# Fitting a helical minibinder to a DUF1330 protein

A proline at the start of a helix offered a small nonpolar surface amid the glutamates and arginines of this site. It belonged to the target, a DUF1330 domain-containing protein from Hyphomicrobiales.

Target sequence: MPAYVVIEVEVTEPAAYEEYRSQVPATIQKHGGKPLARGFTERLEGDTPFDRMSVIEFPDAETARTWFGSDEVRILNAMRQKSARSSAKLIVPS

Starting binder, 63 residues: NLAEKYFKKEMSRILEAVLDYAQEKYGPEVARKILKKVIKLDKKSKNKAFAFLKKLKKEFDAQ

Initially, the binder's first helix laid M11, S12 and L15 against that proline, P14, while binder E16 and D20 paired with target arginines. The second helix rested on target A15, E18 and E19. All structures and effects on binding here are a prediction model's plausible guesses, not measurements.

## 1. L15R+L19H

L15R+L19H ranked far lower than the starting binder, which remained the working design. Both first-helix leucines had lain against target E18, with L15 also touching P14. The variant could not be placed reliably, suggesting that nonpolar contact mattered more here than a charge complementary to E18.

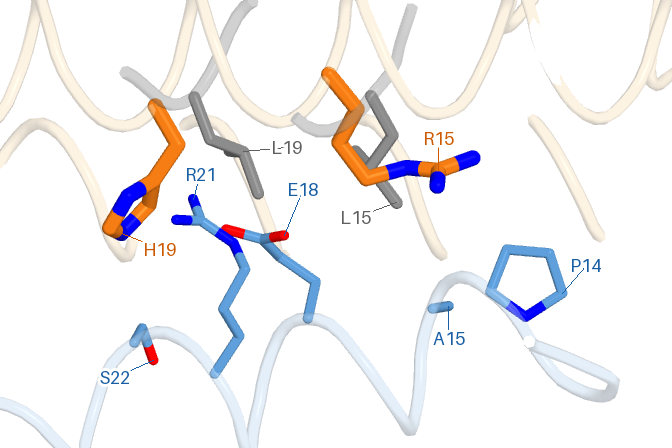
L15R+L19H beside target P14, A15, E18, R21 and S22, with old side chains gray, new ones orange and target residues blue. Throughout, dashed lines are the polar contacts of just the one model drawn; the text goes by what most predictions agree on, which may be fewer bonds.

## 2. D20Y+L41I+K48A

D20Y+L41I+K48A left the ranking essentially unchanged and was not kept. Binder D20 had formed salt bridges with target R21 and R38, whereas tyrosine found no lasting partner. Binder positions 41 and 48 stayed off the interface. Binder K8 also lost its hydrogen bond to target T12, and L15 its contact with P14. The contacts did not explain why these losses were tolerated.

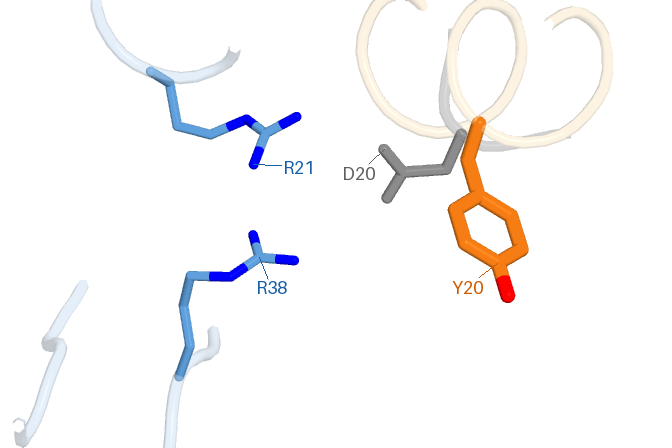
D20Y with target R21 and R38.

## 3. D20V+L35I

The calculation strongly disfavored D20V+L35I, and no dependable complex emerged. The mutations removed the binder's charge facing target R21 and R38 and reshaped the second-helix side chain over A15, E18 and E19. Since variant 2 had tolerated losing D20, those salt bridges alone seemed an unlikely cause. Valine and isoleucine both branch near the backbone, which may have suited these helices poorly.

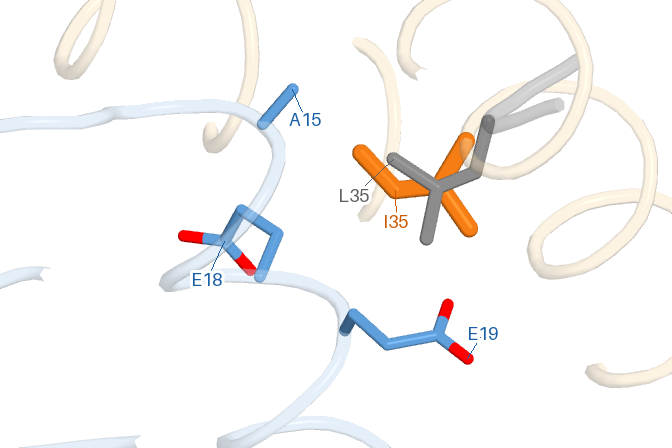
L35I with target A15, E18 and E19.

## 4. M11L+E16S

M11L+E16S was predicted to improve binding and became the working design. Binder L11 preserved methionine's contact with target P14. Binder E16 had made salt bridges to target R21, R38 and R52, but sat near the like charge of E18. Serine instead hydrogen-bonded to E18 and R52, and binder S12 gained a backbone hydrogen bond with R52. A small neutral hydroxyl plausibly suited this mixture of charges, although neither mutation was tested alone.

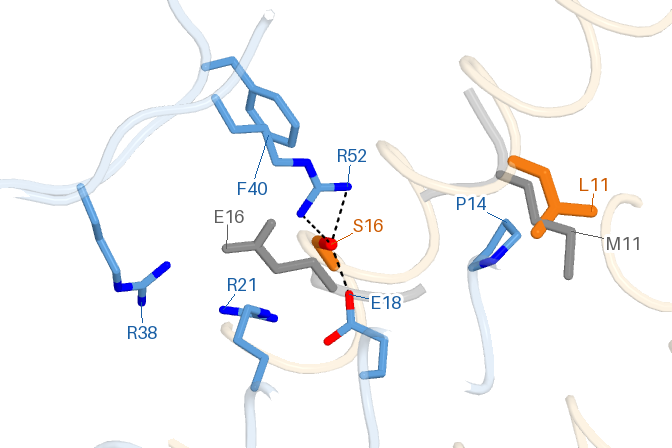
M11L+E16S among target P14, E18, R21, R38, F40 and R52.

## 5. K8I+D42Y

K8I+D42Y ranked higher and was carried forward. On the first helix, isoleucine gave up lysine's hydrogen bond to the target T12 backbone but still nestled against T12 and P14. On the second, tyrosine reached P14, where aspartate had made no persistent contact. Together they probably gave the proline a more nonpolar enclosure.

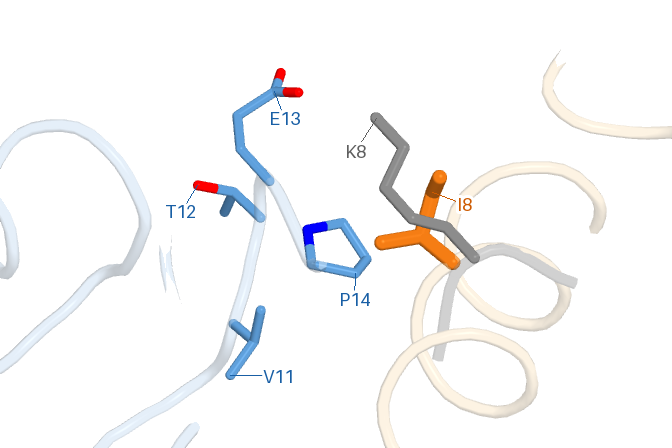
K8I beside target V11, T12, E13 and P14.

## 6. E10A+S45D+E59I

E10A+S45D+E59I made no appreciable difference to predicted binding, so the working design stood. These positions, in the binder's first helix, a loop and the third helix, did not engage the target before or after mutation.

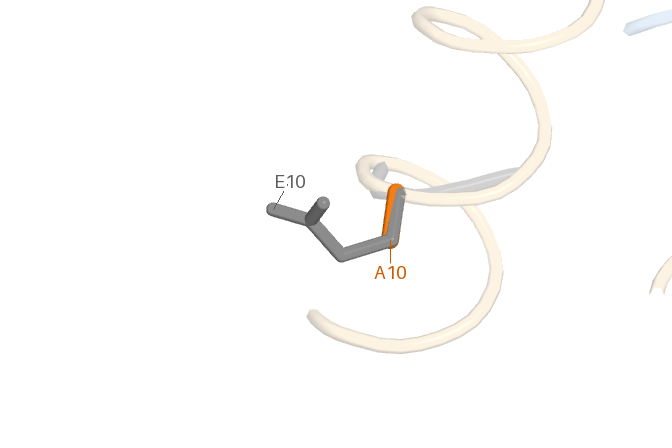
E10A, with no target residue near enough to be drawn.

## 7. K25N+N47K

The calculation was indifferent to K25N+N47K, and the pair was set aside. It moved a positive charge from the binder's first helix to its third, between positions that had no sustained contact with the target in either form.

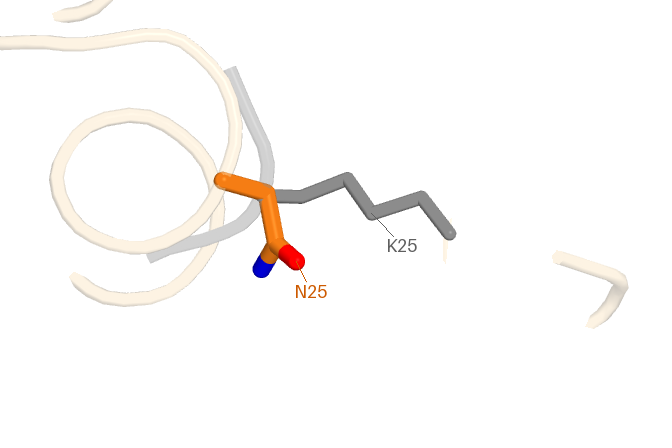
K25N, with no target residue within drawing range.

## 8. S16Y+K25N+F52Y

S16Y+K25N+F52Y ranked far below the working design and yielded no trustworthy arrangement on the target. Of the replaced binder residues, only S16 had been at the interface, hydrogen-bonding to target E18 and R52. An aromatic ring may have been too bulky there, though an effect of third-helix F52Y on the fold could not be excluded.

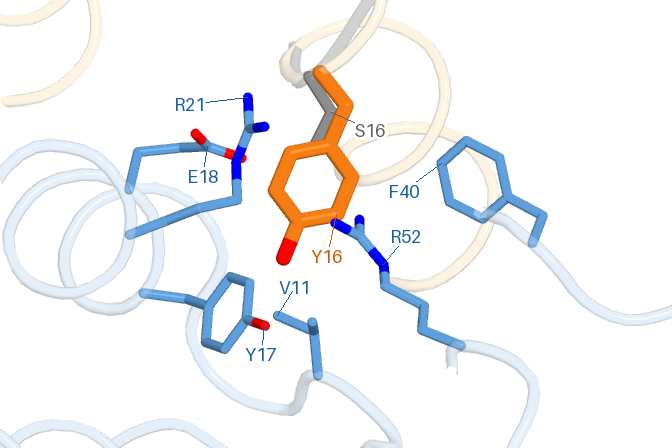
S16Y, overlaid on the working design's pose, with target V11, Y17, E18, R21, F40 and R52.

## 9. I8V+L35I+Y42F

I8V+L35I+Y42F was predicted to impair binding and was dropped. Binder V8 still touched target T12 and P14, but I35 kept E18 while losing E19, and F42 no longer held against P14. The salt bridge to target D51 passed from binder R13 to K9. These chemically conservative mutations appeared, together, to loosen the second helix's fit.

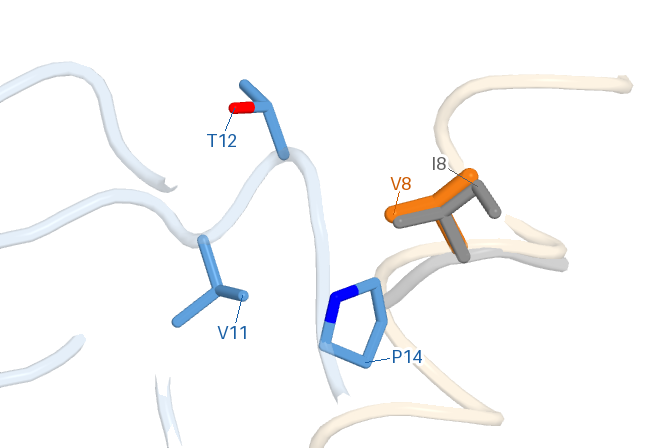
I8V beside target V11, T12 and P14.

## 10. K5L+I39K

K5L+I39K ranked about level with the working design and was not adopted. Leucine removed a positive binder charge near target R85. In the second helix, K39 turned isoleucine's contact with target E19 into a salt bridge and reached A15, as did binder L35. Binder Y42 slipped off target P14, however, perhaps cancelling those gains.

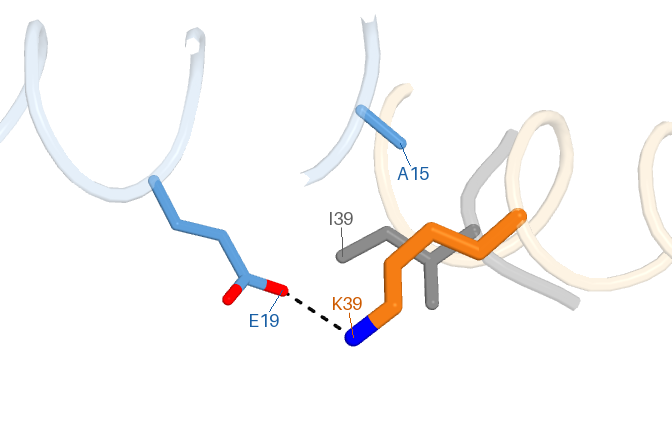
I39K with target A15 and E19.

## 11. L15F+L35P

L15F+L35P was heavily disfavored and discarded. Binder F15 added target A15 to leucine's contacts with P14 and E18, but binder P35 lost touch with E18 and E19. Farther along the second helix, I39 left target E19 and Y42 left P14. Proline lacks the backbone hydrogen that helices use for bonding, so distortion of that helix was a likely explanation.

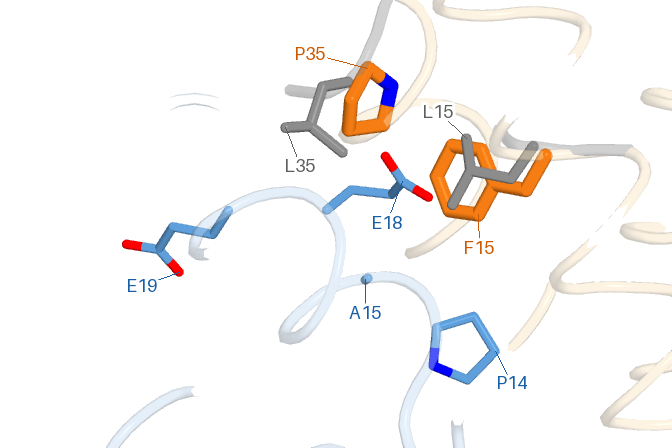
L15F+L35P with target P14, A15, E18 and E19.

## 12. L15W+S16G+L19A

Predicted binding fell sharply with L15W+S16G+L19A, and none was kept. Binder W15 and Y42 both gained target A15. However, glycine traded serine's hydrogen bonds to target E18 and R52 for a backbone bond with R21, and binder A19 only grazed E18 and R21. Binder I8, R13 and L35 lost target T12, D51 and E19, respectively. Enlarging one side chain while trimming its neighbors may have reseated the first helix.

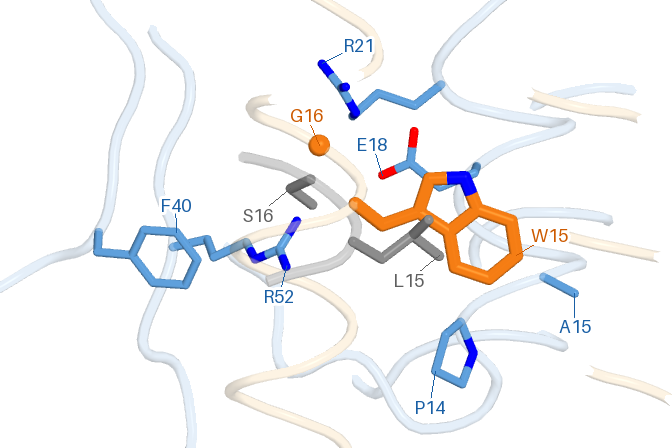
L15W+S16G among target P14, A15, E18, R21, F40 and R52.

## 13. I8T+L35Y

I8T+L35Y ranked much lower, and its position on the target was left uncertain. Binder I8 had covered target T12 and P14, and L35 had leaned on E18 and E19. Threonine offered less nonpolar surface and tyrosine needed more room, so either could have upset the fit.

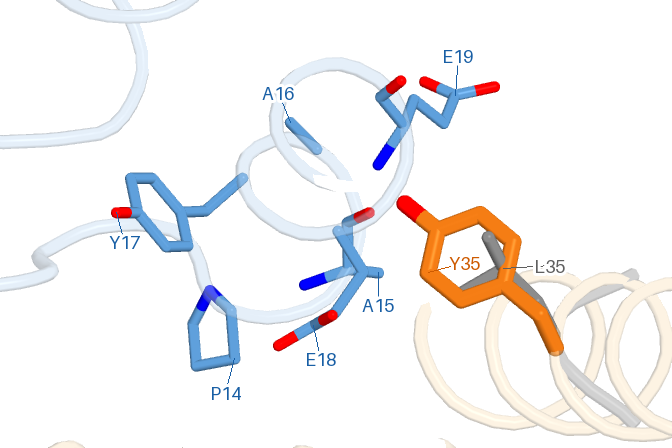
L35Y, overlaid on the working design's pose, with target P14, A15, A16, Y17, E18 and E19.

## 14. I39V+S45D+L53A

The calculation favored I39V+S45D+L53A, making it the working design. The shorter V39 retained target E19 and added A15, which binder Y42 also reached. Loop position 45 and third-helix position 53 remained outside the interface. Binder S12 lost its backbone hydrogen bond with target R52, and R13 its salt bridge with D51. Closer seating of the second helix may have outweighed these losses, but no single mutation could be credited.

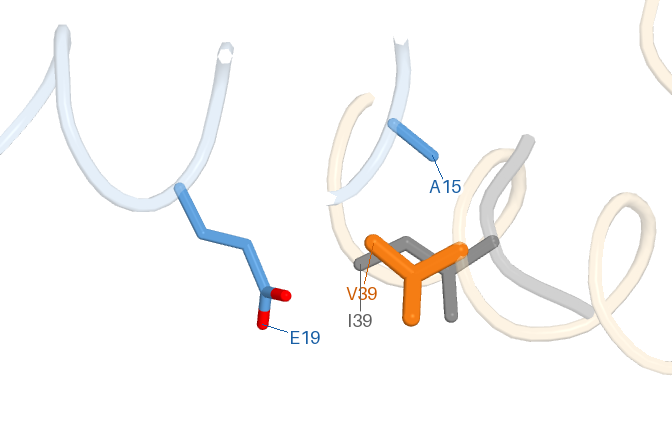
I39V with target A15 and E19.

## 15. I8F+S16E+V39R

I8F+S16E+V39R ranked lower and was not retained. Binder F8 kept contact with target T12 and P14. Binder E16 recovered salt bridges to target R21, R38 and R52, and binder R39 formed one with E19. Against that, serine's hydrogen bonds disappeared and binder S12 came away from P14. As in variant 4, more charge pairing did not mean a higher rank, possibly because charged groups are costly to remove from water.

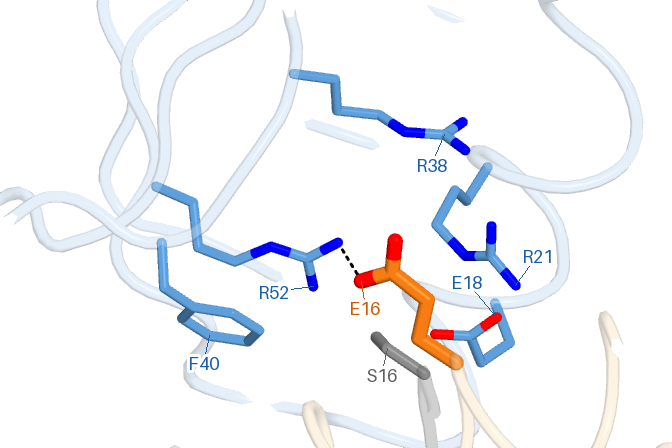
S16E among target E18, R21, R38, F40 and R52.

## 16. I8D+L11K+L19Y

I8D+L11K+L19Y was predicted to impair binding severely, leaving the working design in place. Binder D8 merely brushed target P14, while K11 lay against it. Binder Y19 touched target E18 and S22, and L15 shifted from E18 to A15. Replacing nonpolar neighbors of the proline with charged ones probably hurt, though the larger residue at 19 may have contributed.

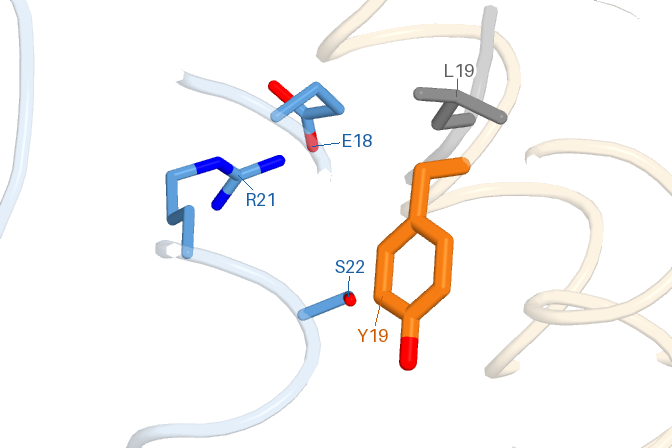
L19Y with target E18, R21 and S22.

## The resulting design and the target's preferences

The best design was variant 14, which ranked far above the start and had a confidently predicted interface. It carried K8I+M11L+E16S+I39V+D42Y+S45D+L53A.

Final sequence: NLAEKYFIKELSRILSAVLDYAQEKYGPEVARKILKKVVKLYKKDKNKAFAFAKKLKKEFDAQ

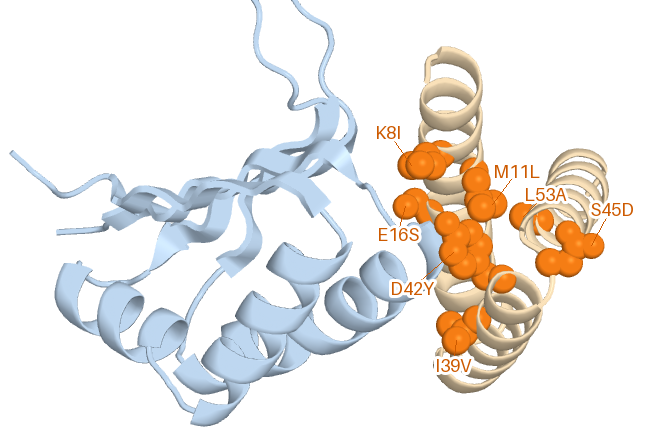
The whole final complex, with the target pale blue, the binder pale orange and side chains that differ from the start as orange spheres.

The predictions favored a largely nonpolar collar around target P14, built from binder I8, L11, L15 and Y42 alongside the small S12. In the final model, Y42 also hydrogen-bonded to target E13, and S12 to R52. Facing target E18, R21 and R52, designs with a small neutral serine at binder position 16 did best. Along target A15, E18 and E19, the preference was for moderate aliphatic side chains: leucine at binder 19 and 35, and valine at 39. Binder R13 rested on target F40, and D20 paired with R21 and R38, although one variant lost that pairing without penalty.

The calculation disfavored variants that put charges at both binder 8 and 11, enlarged L15, replaced L19 or L35, or exchanged S16 for tyrosine, glycine or glutamate. Extra salt bridges brought no dependable gain, and variants confined to positions away from the interface changed little. Because mutations always came in groups, these predicted preferences were firmer for the combinations than for any one residue.